# Substitutions in a helical minibinder against SufU

A tryptophan stands out near the N terminus of the target, SufU, an Fe-S cluster assembly sulfur transfer protein from an unclassified Ligilactobacillus. It belongs to a site made of helices and loops, with both nonpolar and charged side chains. All structures and binding effects described here were computed, and none was measured at the bench.

Target sequence: MEWDELSELYGQVIIERAQDPRWFHPLKGSVQRAVVNPTCGDAFTVAVTWDSNRITGVAITAGDGCMIARAAAAVVCNLVDHQPVEEAQARLRAFTALVTHKRALTTEEQEKLGDGMAFTGVARFPVRVKCALLACEGVQRIIDSNSSR

Starting minibinder, 64 residues: GPSREERIKYEIAKQFIRDADIFPELKREVEELVAALEAGDDEEFKRRLRAAEDLFAELSRAAQ

Folding the sequences together gives this model.
Amino acid sequence: MEWDELSELYGQVIIERAQDPRWFHPLKGSVQRAVVNPTCGDAFTVAVTWDSNRITGVAITAGDGCMIARAAAAVVCNLVDHQPVEEAQARLRAFTALVTHKRALTTEEQEKLGDGMAFTGVARFPVRVKCALLACEGVQRIIDSNSSR
Amino acid sequence: GPSREERIKYEIAKQFIRDADIFPELKREVEELVAALEAGDDEEFKRRLRAAEDLFAELSRAAQ
């Protein structure tokens, strides 16, 4: 494993987002879901509020994870906060595609992901892909099962 | 204060200290990583980081 690949994984944006406390707090009136990666012990409780078709709040209300998991949780919360549910879903699909390297992202998707583009290198580290997707899966499950589509 | 690169290395070491609580097999590699950080030995830090990430990946795969 080359240093350049490692430095891409542990870049400035990932480290800064892993330390960002903005999204780690209680969220009253939320629907909550625990998500766990049993292989490495990452676990979060993800929380979402919405009215009709717009997300009004998102947070990680409990738990902890590796740097990659915490950074991705912060980026995911930022991507979906105050978005229409359908836009949040599209952004989460784009983030998943980026992290798994399943398809190229359009220029528009790249612009919408913003700091989420720092996760481009995660696909080279399959074990860290699960870390990066933990919070994303939690938010998806909440909004998919509770949205009025 | 410490340079941006020093802060990055410090945060990486903290991550692996946490990982070693999950996988005790990492403890020796994490001790060597921390020692390289404290010594300011960048080339040794890179070697130990590569070893630690590879071992973590192996241990995580085996635990599935």

At each step, a script made one substitution in the parent, meaning the best binder up to that point.

## Step 1: Q15K

Q15K put a positive charge in place of a neutral amide in binder helix 1. The starting design could not be placed reliably on the target, so Q15 had no assignable partners. Predicted affinity fell. The variant's placement was also uncertain, leaving the loss unexplained, and Q15 stayed.

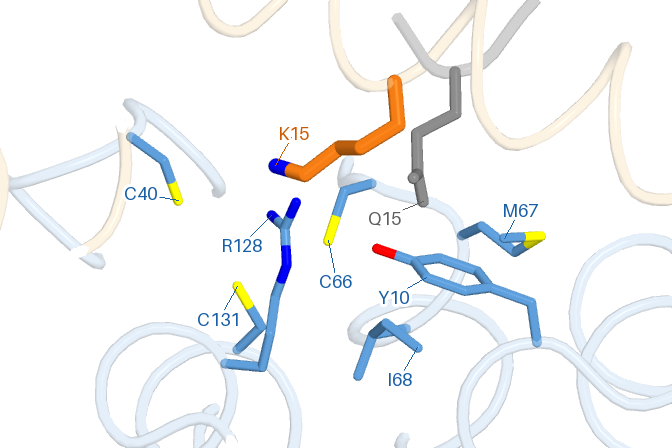
Q15K near target Y10, M67 and R128, with the old side chain in gray, the new one in orange and target residues in blue. Throughout, dashed lines are the polar contacts of just the one model drawn; the text counts only contacts that most of the models share.

## Step 2: F16D

F16D exchanged an aromatic ring in helix 1, its contacts unknown, for a short acid. The variant came out behind in the prediction and was dropped. It had no trustworthy pose either, though losing nonpolar surface is one possible cause.

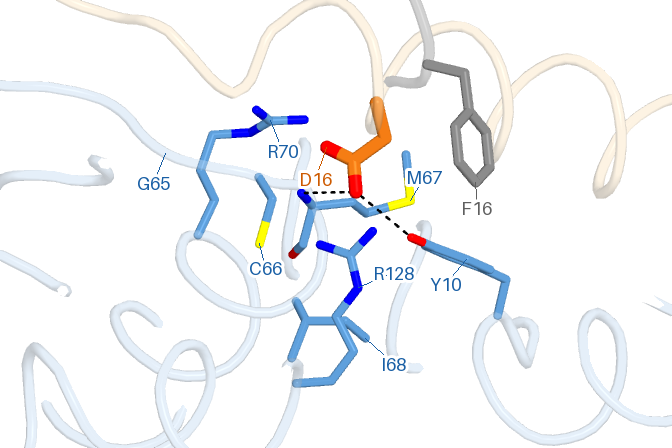
F16D with target Y10, M67, R70 and R128.

## Step 3: A63V

A63V enlarged an alanine at the end of helix 3, for which no partners could be assigned. Predicted affinity was essentially unchanged. The binding mode remained unresolved, and A63 was retained.

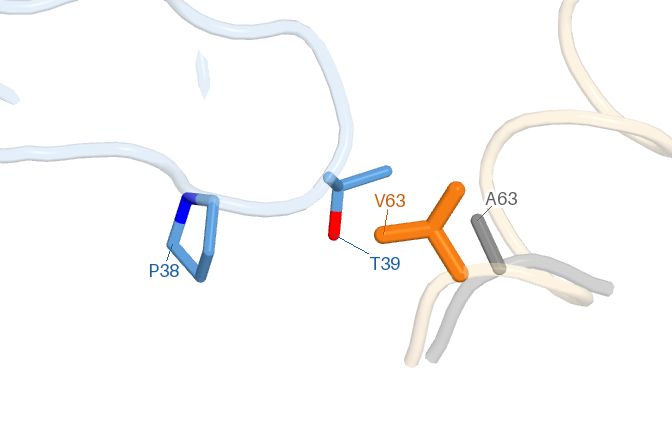
A63V with target P38 and T39.

## Step 4: R18L

R18L replaced a charged helix 1 residue, also without defined contacts, with a nonpolar one. The result was a predicted loss. With the variant's position on SufU still in doubt, no structural reason could be given, and R18 stayed.

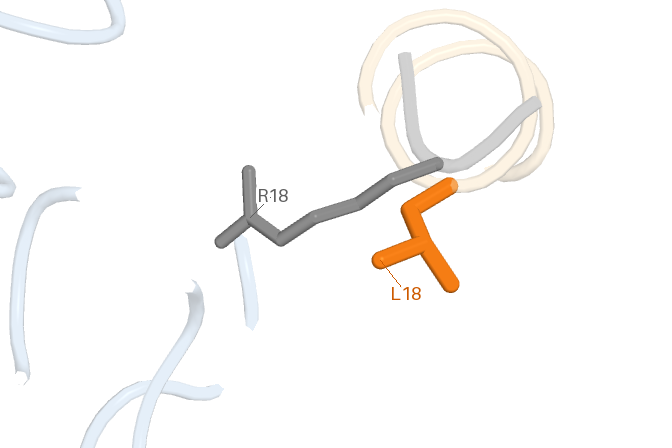
R18L, with the old binder laid onto the new pose and no target residue close enough to draw.

## Step 5: E53L

E53L swapped an acid for an aliphatic side chain in helix 3, where the glutamate's surroundings were undefined. Predicted affinity rose, and the binder now took up a credible pose. L53 rested against target S7 and F125. Leucine probably suited the face of that ring better than a carboxylate, which is costly to strip of water. This variant became the parent.

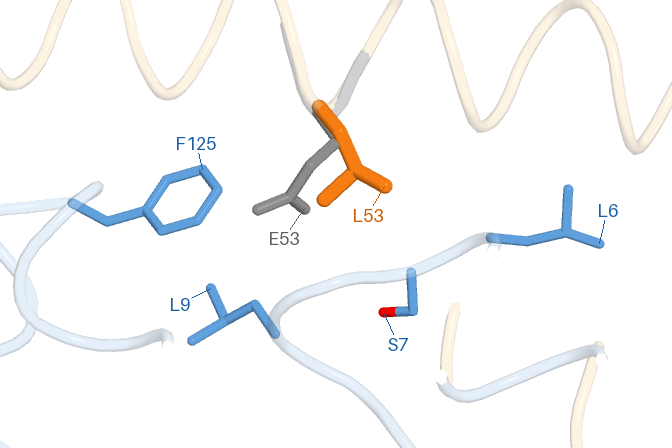
E53L with target L6, S7, L9 and F125, the old binder laid onto the new pose.

## Step 6: F56Y

F56Y added a hydroxyl to a helix 3 ring that nestled among target L9, F125, V127 and R128. Predicted affinity fell sharply, and the pose became unreliable again. This largely nonpolar patch may have offered neither room nor a hydrogen-bond partner for the hydroxyl. F56 was kept.

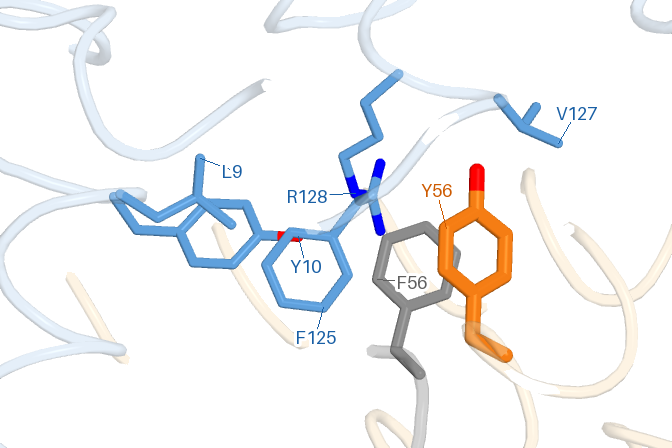
F56Y with target L9, Y10, F125, V127 and R128.

## Step 7: A57V

A57V added bulk at the next position, where the alanine's methyl group met target R124 and F125. A large predicted loss followed, and the variant could not be docked with confidence. A branched side chain probably crowded a close approach between the chains, and valine is also less suited to helices. A57 stayed.

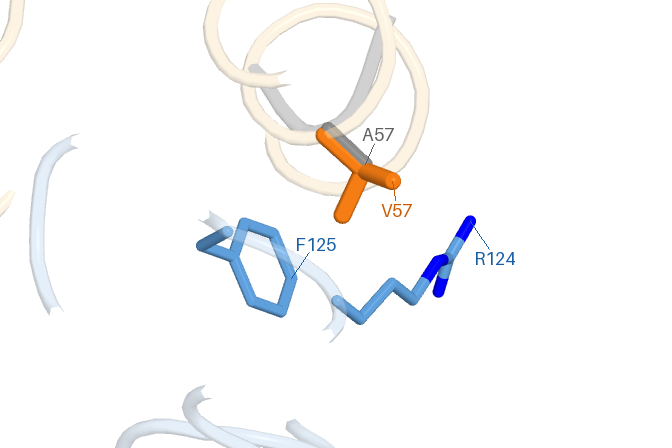
A57V with target R124 and F125, the variant laid onto the earlier design's pose.

## Step 8: R50H

R50H changed a helix 3 arginine that only grazed target L6. The two designs came out level in the prediction. H50 leaned on L6 and hydrogen-bonded to its backbone. Elsewhere, binder K9 reached target M1, and binder E11 traded target I15 and Q19 for M67 and a salt bridge with R70, while binder Q15 left target Y10. These shifts may have offset each other, and R50 was retained.

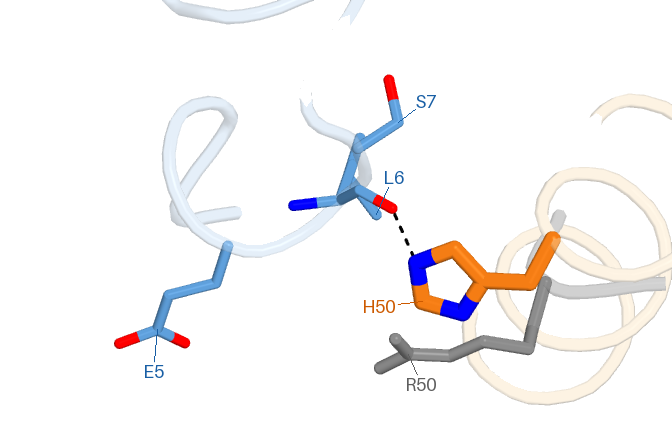
R50H with target E5, L6 and S7.

## Step 9: F16M

F16M put a flexible thioether in place of the helix 1 ring, which in this parent lay against target Y10. The prediction showed a gain. M16 kept that contact, and binder L53 now reached the same tyrosine. Binder K46 exchanged its salt bridge with target E2 for contact with M1, and binder F56 lost target L9.

Methionine may have let the helices settle more comfortably around Y10 while staying nonpolar, unlike the aspartate tried earlier. The parent became E53L+F16M.

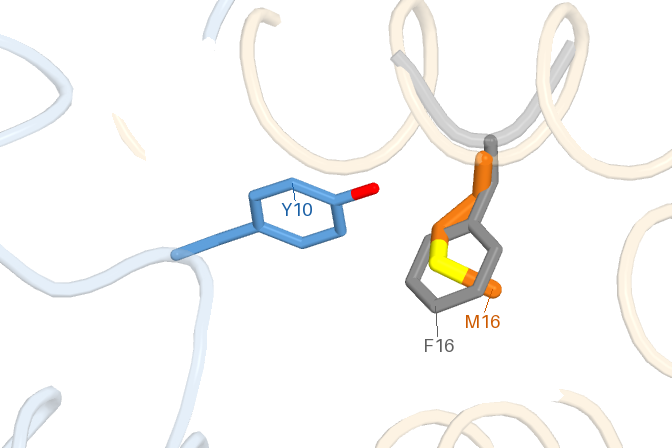
F16M with target Y10.

## Step 10: D21E

D21E lengthened a helix 1 acid by one methylene, at a position with no consistent contact with the target. The variant came out far behind in the prediction and lacked a dependable pose. Interface contacts did not explain this, although an effect on the binder's own structure near the helix end was possible. D21 stayed.

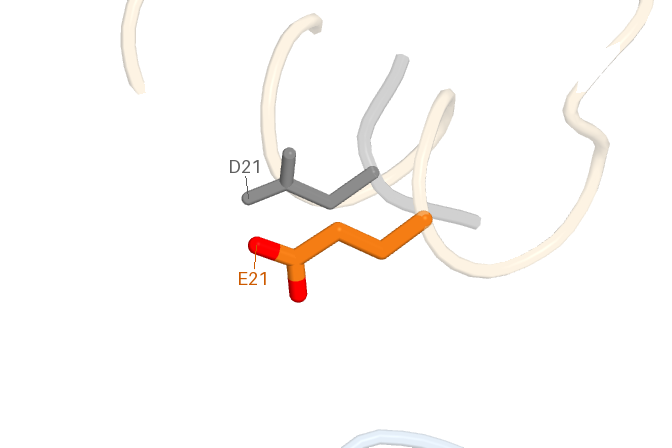
D21E, with no target residue close enough to draw.

## Step 11: F45L

F45L replaced a helix 3 ring that sat against target W3 with a smaller, aliphatic group. Predicted affinity dropped steeply. L45 still touched W3, but binder E11 lost its hydrogen bond to target Q19, and binder R18 lost its salt bridge with target D42 and its hydrogen bond to the G65 backbone. The larger ring may have supported the tryptophan in a way that also kept helix 1 aligned. F45 was kept.

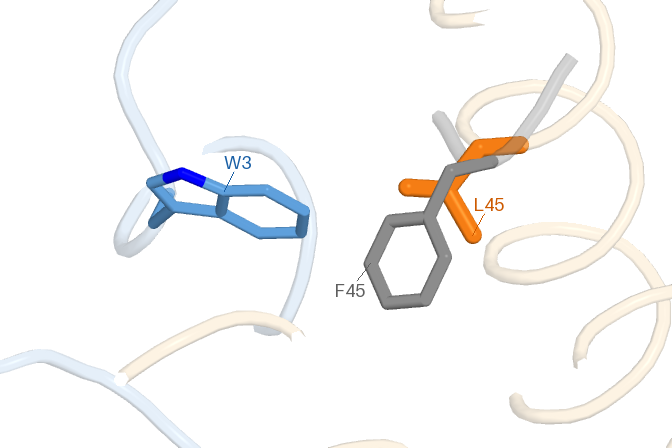
F45L with target W3.

## Step 12: L53I

L53I moved the branch point of a side chain then in contact with target S7, Y10 and F125. This gave a predicted loss. I53 had the same partners, but nearby binder D54 and A57 both lost target R124, and binder R18 lost its hydrogen bond to the target G65 backbone. Branching next to the main chain may have altered how helix 3 was seated. Leucine remained.

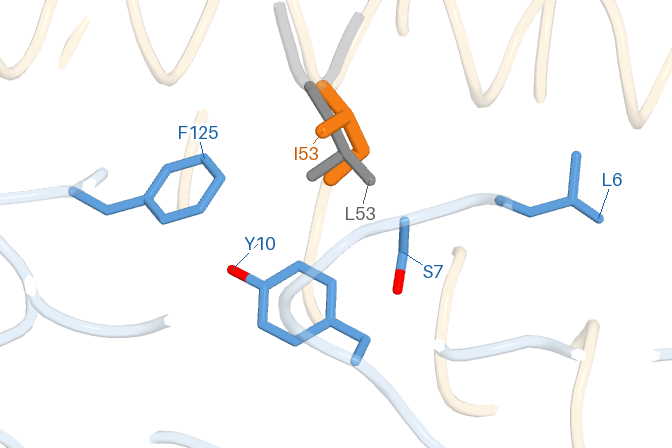
L53I with target L6, S7, Y10 and F125.

## Step 13: R4K

R4K exchanged one base for another at the start of helix 1, where the arginine brushed target E16. Predicted affinity held steady. K4 formed a salt bridge with E16 and touched target Q12, while binder K46 lost target M1. Either positive side chain seemed adequate at this edge of the site, and R4 was retained.

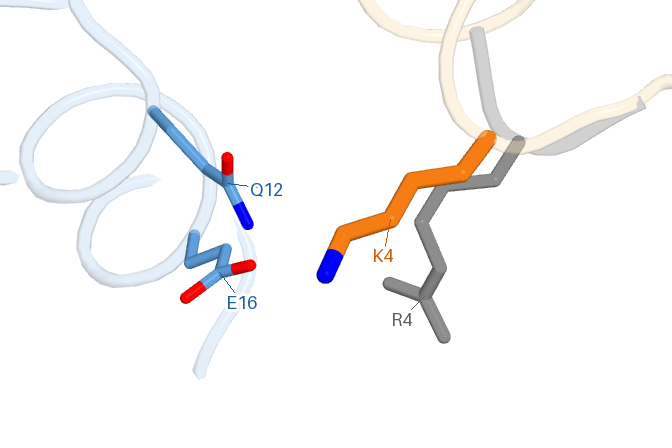
R4K with target Q12 and E16.

## Step 14: I8L

I8L replaced a helix 1 residue that contacted target W3 with its isomer. There was no clear predicted gain or loss. L8 touched target Q12 and I15 as well as W3, and binder K46 again lost target M1. The position apparently accepted either aliphatic shape, so the parent kept I8.

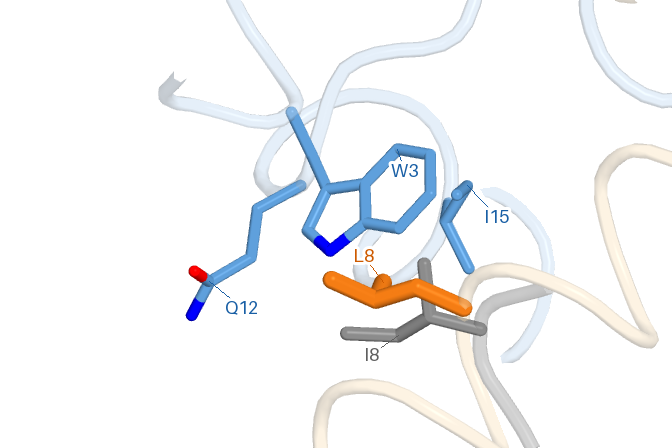
I8L with target W3, Q12 and I15.

## Step 15: I22E

I22E introduced an acid at the end of helix 1, where isoleucine lay against target V127. The variant came out ahead in the prediction. E22 formed a salt bridge with target R128, and binder F56 regained target L9, although binder R18 gave up its links to target D42, G65 and C66. Pairing with the arginine probably outweighed those losses and the lost nonpolar contact. The parent became E53L+F16M+I22E.

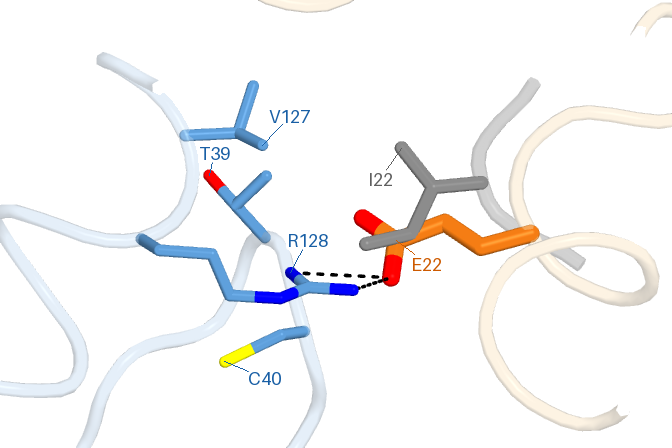
I22E with target T39, C40, V127 and R128.

## Step 16: L53I

L53I was tried on the new parent, in which leucine still touched target S7, Y10 and F125. Predicted affinity fell. I53 kept S7 and F125 but no longer reached Y10, and binder I12 came away from target W3. Different contacts suffered than in step 12, but both results suggested that isoleucine's shape fitted less well. L53 stayed.

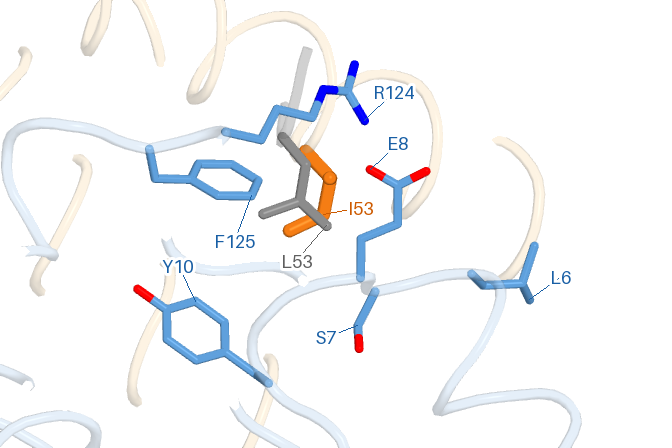
L53I with target L6, S7, E8, Y10, R124 and F125.

## Step 17: L53F

L53F placed an aromatic ring where that leucine met target S7, Y10 and F125. The prediction put it behind the parent. F53 kept those partners and added target L9, but binder I12 lost target W3 and I15. The bulkier group may have improved its local reach at the expense of helix 1's fit. Leucine was again kept.

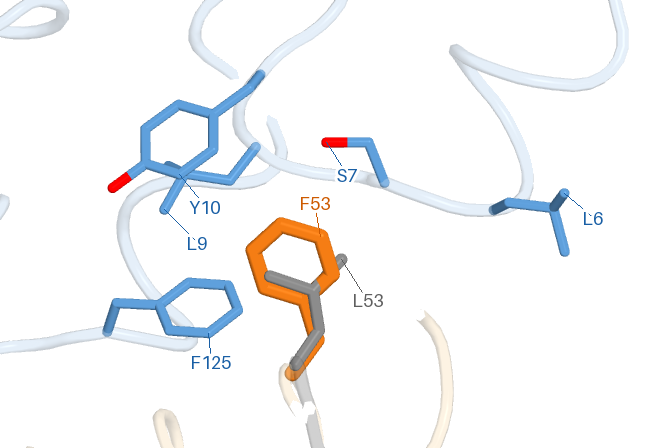
L53F with target L6, S7, L9, Y10 and F125.

## Step 18: E22R

E22R reversed the charge of the binder residue paired with target R128. The predicted loss was large. R22 lay against target V127, as isoleucine had, and the salt bridge was gone. A new contact between binder E5 and target M1 did not compensate. Replacing attraction to R128 with a like charge was the likely cause, and E22 stayed.

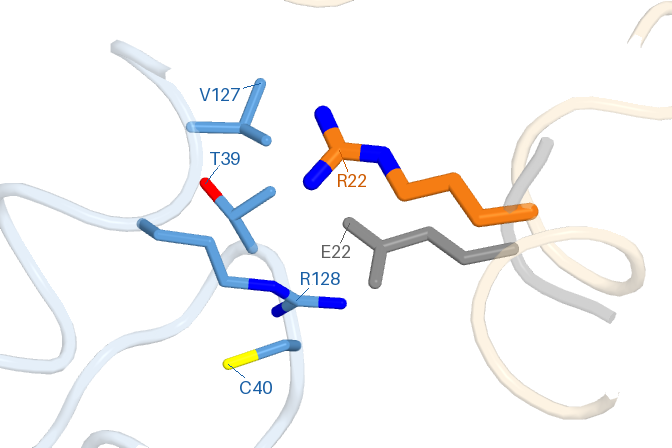
E22R with target T39, C40, V127 and R128.

## The best design

E53L+F16M+I22E was the best design overall. It came out far ahead of the start in the prediction, and its interface was modelled with confidence.

Final sequence: GPSREERIKYEIAKQMIRDADEFPELKREVEELVAALEAGDDEEFKRRLRAALDLFAELSRAAQ

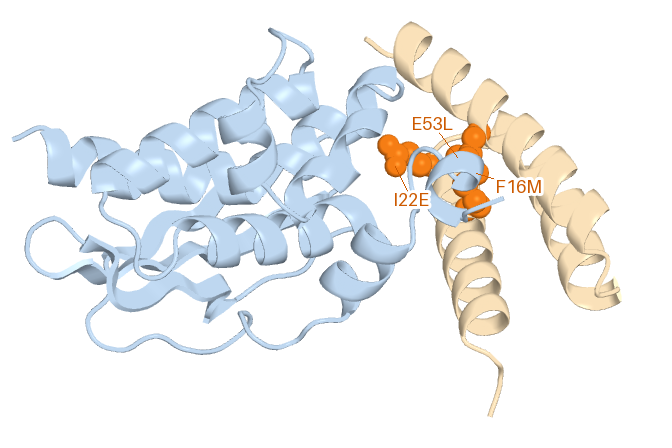
The whole final complex, with the target in pale blue, the binder in pale orange and the side chains that differ from the start as orange spheres.

## What SufU wants from a binder

The predictions favored a closely fitted nonpolar face on binder helix 3, set against target F125 and its neighbors. That meant leucine at 53, phenylalanine at 56 and a small alanine at 57. On helix 1, methionine at 16 suited target Y10. Target W3 was surrounded by binder residues including I8, I12 and F45, with the aromatic ring preferred at 45 and either isoleucine or leucine accepted at 8.

Around this core, the models favored complementary charge, most clearly an acid at binder position 22 facing target R128. The final model also paired binder D19 with R128, binder D54 with target R124, and binder R4 with target E16, where lysine served about as well. Binder D19 hydrogen-bonded to target Y10, and binder S60 to the target V127 backbone, but positions 19, 54 and 60 were never varied.

The predictions argued against a positive charge at binder position 22, an acid at 16 or 53, isoleucine or phenylalanine at 53, a hydroxyl on the ring at 56, valine at 57 and leucine at 45. They also favored leaving binder Q15, R18 and D21 alone, for reasons the contacts did not reveal. Extra contacts at a substituted position were not enough for a predicted gain, which appeared to depend on how both helices sat on the target together.